# Minibinder design against a Peptidase A2 domain-containing protein

The target was a Peptidase A2 domain-containing protein from an Anaerolineae bacterium.

Target sequence: MSTRIHLAISKKPARDDPSVIVTRLFTWALFRTFEGIAEPYRAIVDTGAPTSLIPYKIWRHCPVLTLKDIVIQGIADCEECDLPVIEGVIKCTLSDGYTMLPELVIRAHLASEGSDVPLLLGFDAMLERMSLYCAVWDNEAYLELPGNTNK

Starting binder: MIVSSEDYDFLLAEAKDEETVEKILREIKEAVKEAKEKGKRLLVMIQDDKPVSENLLFVSIDAETLKAKYTLQANEEKAEFFENLLKRILEALR

Here is the predicted structure of the unmutated complex.
Amino acid sequence: MSTRIHLAISKKPARDDPSVIVTRLFTWALFRTFEGIAEPYRAIVDTGAPTSLIPYKIWRHCPVLTLKDIVIQGIADCEECDLPVIEGVIKCTLSDGYTMLPELVIRAHLASEGSDVPLLLGFDAMLERMSLYCAVWDNEAYLELPGNTNK
Amino acid sequence: MIVSSEDYDFLLAEAKDEETVEKILREIKEAVKEAKEKGKRLLVMIQDDKPVSENLLFVSIDAETLKAKYTLQANEEKAEFFENLLKRILEALR
């Protein structure tokens, strides 16, 4: 049985150019912490991200299986644009507020305490397991996780 | 509606008027009793009528102690409505 959650389609003026509308897809992400499931955080569904990126304020409370320390190079040619992260395994689930996906075990980049990063959901162990439907013109988007499929 | 997992029950609901609020309060009381019988915690997520709404009340309830932790996110239009809903939920747990 498959499970579908709807995504919120956000259209907002760009901060640096109000004539440009930025469209993003959002879902609720709920992370498993040492004390149970924490409050939901709005997460960007980002098909341009190979790996999810999780802010320190979220993962600091989570059991993490640490895999390695890495530095993500920024677009600009400067060390101050580099993003130090931990590559680790973490548990979370996604929701639209009407239903919830089964809990997922994902590999993610866990941002260091000093970094101010968005919560991004990428492909690795997350979006690659799902179908994404996105029809911005029709104001409709959703993720669908297949249940007990033979795939 | 209630979504069950190994260690939690999740009550997911939409609140838009007094009728839905009253229904939610009744559902929370029933869900707390059921979660206690199953040895589970109860998570409550309440939005208005949009998926992934900017207006969200999240309440985590320890069914044994009835202690609750909560997070409220609401815009200016809906803040008073959801703040009142939170107060009523906390009162219902006593």

All structures and effects on binding described here were computed, not measured.

## Binder helix 1 and strand 2

Design 1, with lysine in place of Glu34 in binder helix 1, scored level with the starting baseline and was not kept. Neither side chain made steady contact with the target, which probably explains why reversing the charge mattered little.

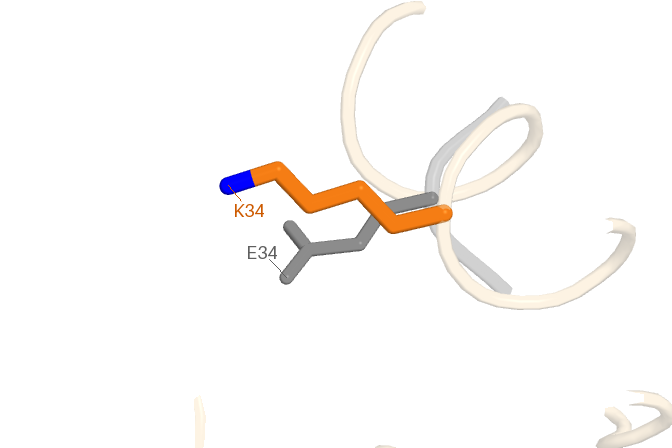
Lysine (orange) in place of Glu34 (gray); target residues, blue in the close-ups, are too distant to appear here. The close-ups each come from a single predicted structure, whose polar contacts are dashed; the text counts only contacts that most of the models share.

Design 2 put glutamine in place of Ala13 in strand 2. It outperformed the baseline in silico and replaced it. Both residues only grazed target Gly97, and neighbouring binder Leu12 stopped resting against that glycine, so the contacts did not explain the gain.

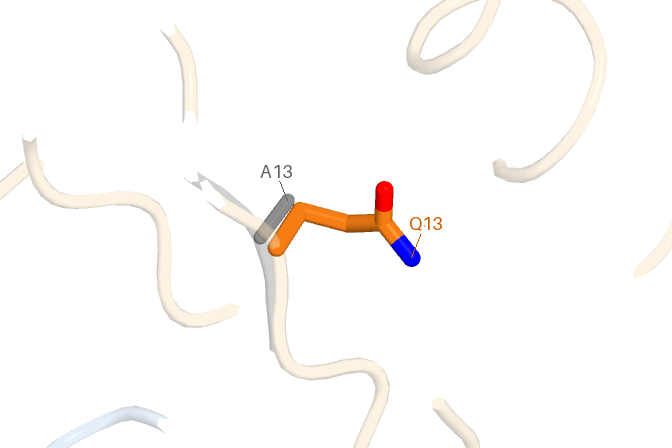
Glutamine in place of Ala13, with no target residue near enough to draw.

Design 3 combined glycine in place of Asp7 (loop), proline in place of Glu14 and glycine in place of Ala15 (strand 2), and isoleucine in place of Leu72 (strand 5). It was inferior by the score and was dropped. The salt bridge from Asp7 to target Arg32 disappeared, although binder Glu54 gained one with target Lys12. Proline and glycine generally destabilize strands, so they too may have contributed.

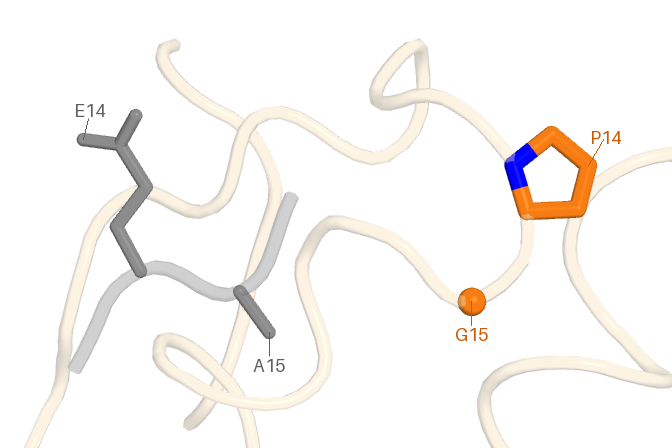
Proline in place of Glu14 and glycine in place of Ala15, with the old binder laid onto the new pose.

## The binder sheet and the loop facing target Trp28

Design 4 carried methionine in place of Leu43 (strand 3), tyrosine in place of Ser53 (loop), valine in place of Phe58 (strand 4) and asparagine in place of Thr71 (strand 5). It greatly underperformed in silico, and the baseline stood. Tyr53 reached target His6, Ala8, Trp28 and Asp96, but binder Asp49 and Lys50 lost their backbone hydrogen bonds to target Tyr98. The smaller Val58 gave up target Ala38 and Glu39, and Asn71 lacked threonine's hydrogen bond to that glutamate. No single change could be blamed.

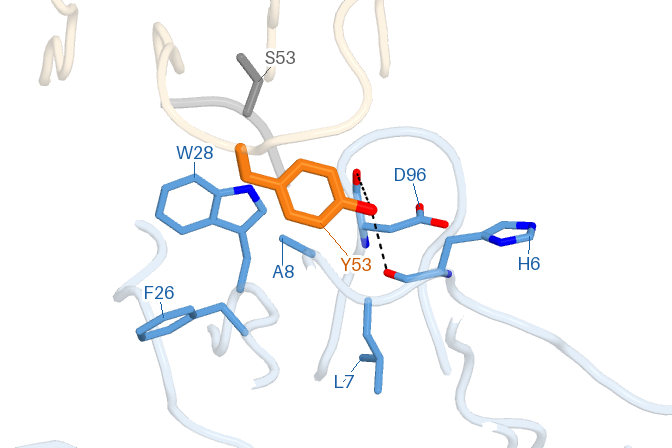
Tyrosine in place of Ser53, near target His6, Ala8, Trp28 and Asp96.

With phenylalanine in place of Asp9 in strand 2, design 5 roughly tied with the baseline and was set aside. Neither residue steadily engaged the target.

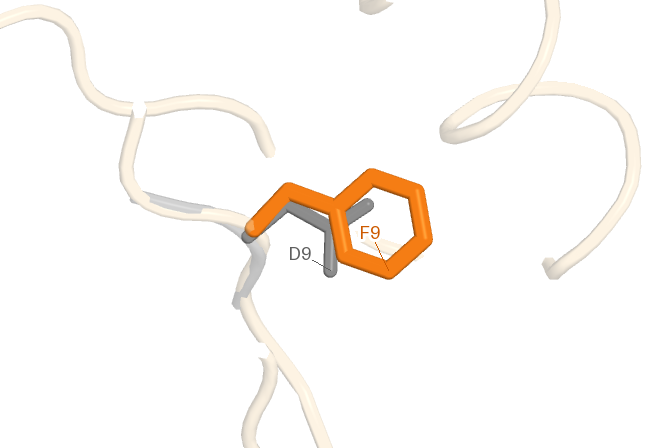
Phenylalanine in place of Asp9, with no target residue in range.

Design 6 had aspartate in place of Leu12 (strand 2), asparagine in place of Gln47 (strand 3), and, in the following loop, phenylalanine in place of Asp49 and glutamine in place of Lys50. The score hardly moved, so the baseline stayed. Asp12 lost leucine's contacts with target Thr99 and Met100, but binder Phe10 and Tyr8 picked them up. Asn47 traded hydrogen bonds to target Trp28 and Asp96 for one to the backbone of target Gly97. Both loop positions still bonded to target Tyr98 through their backbones, which may explain their tolerance.

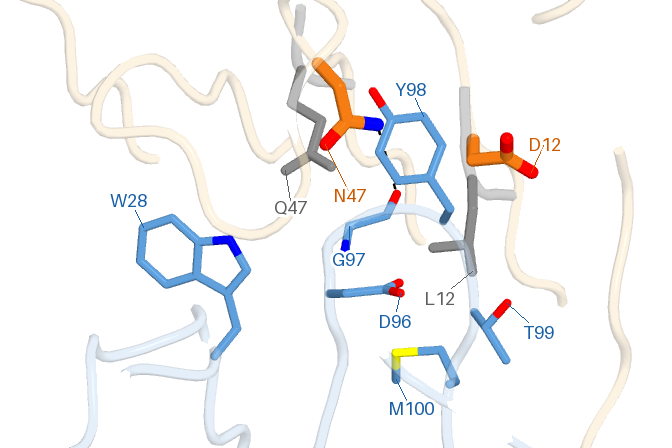
Asparagine in place of Gln47 and aspartate in place of Leu12, beside target Trp28 and Asp96 through Met100.

Methionine in place of Gln47, alone, left design 7 far inferior by the score. Methionine lay against target Trp28, Asp96 and Gly97 but could not reproduce the amide's hydrogen bonds to the tryptophan and the aspartate's backbone. Together with the tolerated asparagine, this rejected change suggested that the site needs a hydrogen-bonding partner.

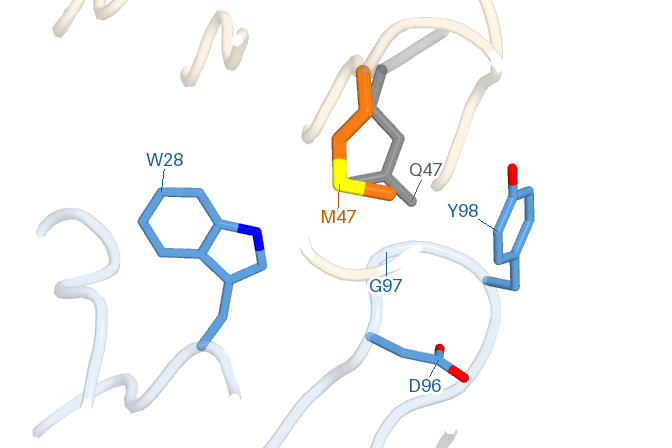
Methionine in place of Gln47, among target Trp28, Asp96, Gly97 and Tyr98.

Design 8 introduced arginine in place of Tyr8 and tyrosine in place of Leu12 (strand 2), isoleucine in place of Ser53, and methionine in place of Leu56 (strand 4). It underperformed severely in silico and was discarded. In the baseline, Tyr8 had met target Gly36 and Ile37, Leu12 target Tyr98 through Met100, and Leu56 target Trp28 and Pro40. The variant could not be placed reliably, leaving the cause unresolved.

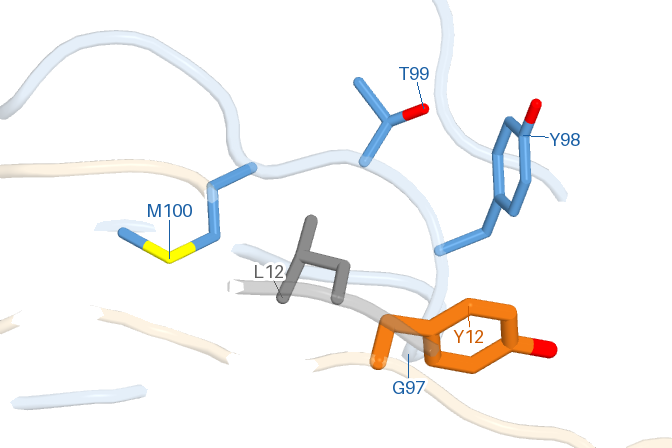
Tyrosine in place of Leu12, with target Gly97 through Met100.

Design 9 used valine in place of Asp7, arginine in place of Leu12, isoleucine in place of Val52 (loop) and aspartate in place of Asn84 (helix 2). By the score it was much inferior, and nothing was kept. The salt bridge to target Arg32 vanished, and Arg12 retained only target Tyr98. Ile52 occupied valine's site at target Ala8, Phe26, Thr27 and Trp28, but both it and binder Gln47 lost hydrogen bonds to the backbone of target Asp96. These losses plausibly added up, while position 84 stayed out of contact.

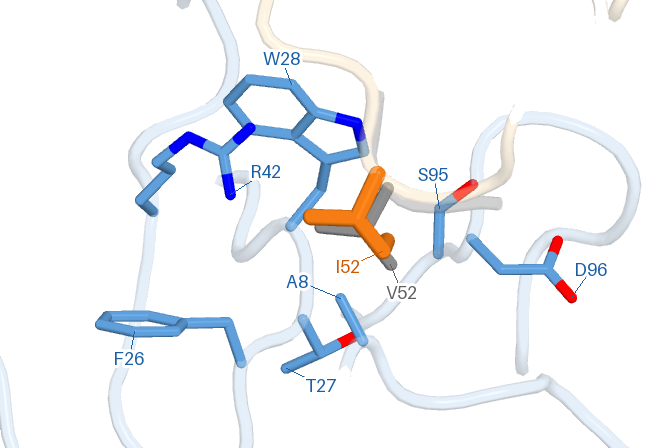
Isoleucine in place of Val52, against target Ala8, Phe26, Trp28, Arg42 and Asp96.

## The flanks at target Met100 and Ile37

Design 10, with leucine in place of Val3 in strand 1, was on a par with the baseline and was not adopted. The longer side chain kept contact with target Met100 and also reached target Thr99, without evident benefit.

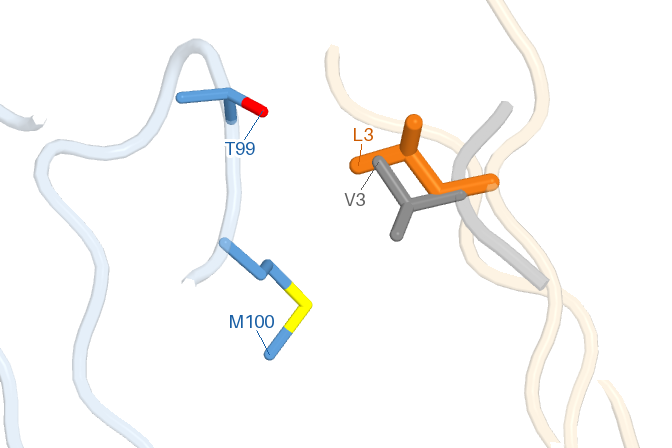
Leucine in place of Val3, beside target Thr99 and Met100.

Design 11 brought together arginine in place of Glu14, leucine in place of Arg41 (strand 3), tyrosine in place of Gln47 and isoleucine in place of Val52. It underperformed by a wide margin in silico and was dropped. Arg41 had hydrogen-bonded to the backbone of target Glu35, and Gln47 had already proved sensitive. Losing either could have mattered, but the modelled complex was too uncertain to tell.

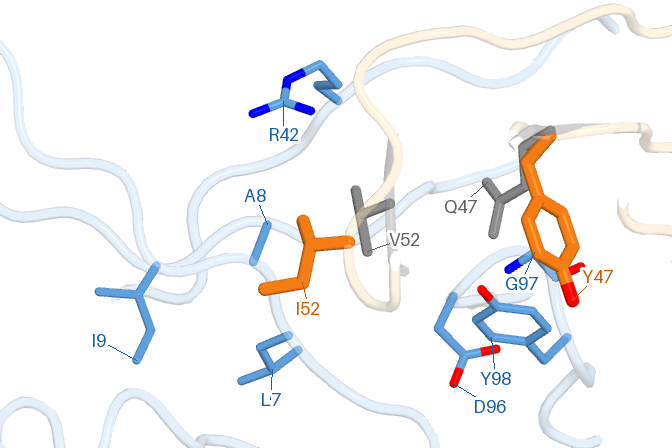
Isoleucine in place of Val52 and tyrosine in place of Gln47, laid onto the earlier pose near target Ala8, Arg42, Asp96 and Tyr98.

Phenylalanine in place of Tyr8 made design 12 inferior by the score, so tyrosine stayed. The ring still rested on target Gly36 and Ile37, but without the hydroxyl it made no hydrogen bond to the latter's backbone. That bond was the likely difference.

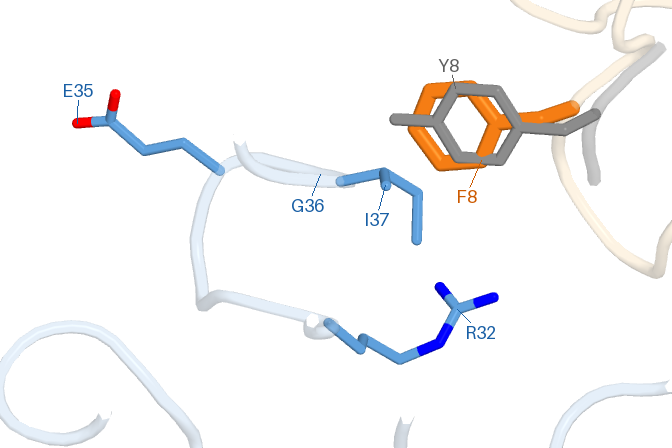
Phenylalanine in place of Tyr8, near target Arg32, Glu35, Gly36 and Ile37.

Design 13 had alanine in place of Val3, aspartate in place of Arg41, isoleucine in place of Ser53 and arginine in place of Lys69 (strand 5). It proved far inferior by the score, and the baseline held. Target Glu35 lost both its hydrogen bond from binder Arg41 and its salt bridge with binder Lys69, and the new aspartate may have repelled it. Ile53 took over much of the site of binder Val52, which parted from target Ala8 and Phe26.

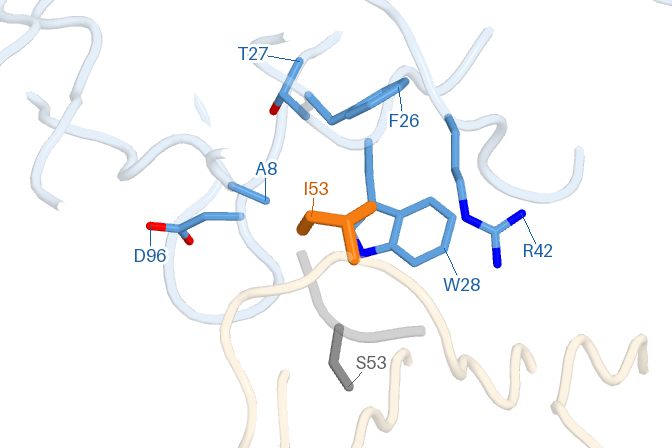
Isoleucine in place of Ser53, among target Ala8, Thr27, Trp28, Arg42 and Asp96.

Design 14 combined tryptophan in place of Met1 (strand 1), serine in place of Asp7, leucine in place of Gln13 and glutamate in place of Gln73 (strand 5). In silico it underperformed heavily and was discarded. Asp7 had paired with target Arg32, whereas the other three had only brushed the target. No trustworthy placement emerged, so the missing salt bridge remained just one possible cause.

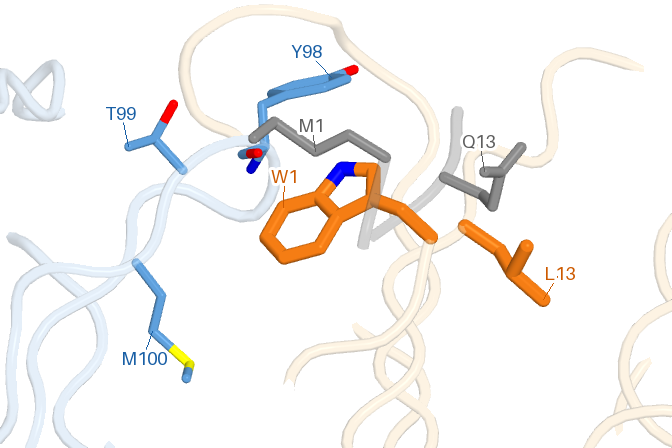
Tryptophan in place of Met1 and leucine in place of Gln13, with target Tyr98, Thr99 and Met100.

Design 15 carried glutamate in place of Ser5 (strand 1), phenylalanine in place of Asp9, tyrosine in place of Leu43 and tyrosine in place of Lys50. It was superior by the score and became the baseline. Tyr43 kept leucine's contact with target Ile37 and added a hydrogen bond to its backbone, while binder Tyr8 lost its own. Tyr50 exchanged a backbone hydrogen bond to target Tyr98 for packing against that residue and target Asp96. Glu5 and Phe9 made no steady contacts, and Phe9 alone had been neutral. The tyrosines were therefore plausible contributors, though neither was tested separately.

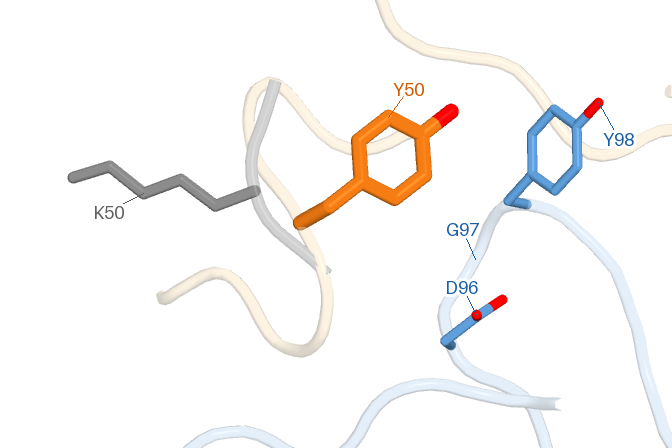
Tyrosine in place of Lys50, beside target Asp96, Gly97 and Tyr98.

## The whole interface

Design 15 was the best overall, far superior to the start by the score and with a confidently predicted interface. It carried forward Glu5, Phe9, Gln13, Tyr43 and Tyr50.

Final binder: MIVSEEDYFFLLQEAKDEETVEKILREIKEAVKEAKEKGKRLYVMIQDDYPVSENLLFVSIDAETLKAKYTLQANEEKAEFFENLLKRILEALR

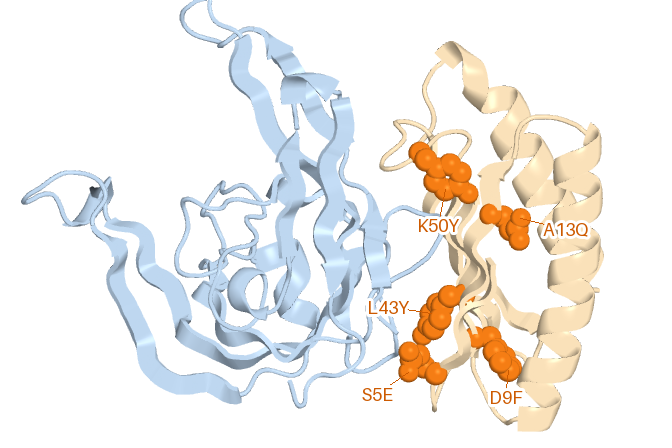
The final complex, with the target pale blue, the binder pale orange and the changed side chains as orange spheres.

The predictions favored a hydrophobic face, with binder Met45, Val52 and Leu56 around target Trp28 and binder Phe58 over target Ala38 through Pro40. Within it, they favored an amide at binder position 47 over a nonpolar side chain. On the flanks, the preferred binder had tyrosines at 8 and 43 against target Ile37, another at 50 beside target Tyr98, and Asp7 and Lys69 complementing target Arg32 and Glu35.

The clearest changes to avoid were methionine at binder position 47 and removal of the Tyr8 hydroxyl. The predictions also disfavored every design that enlarged binder Val52 or Ser53, or replaced binder Asp7 or Arg41, although those changes always came with others.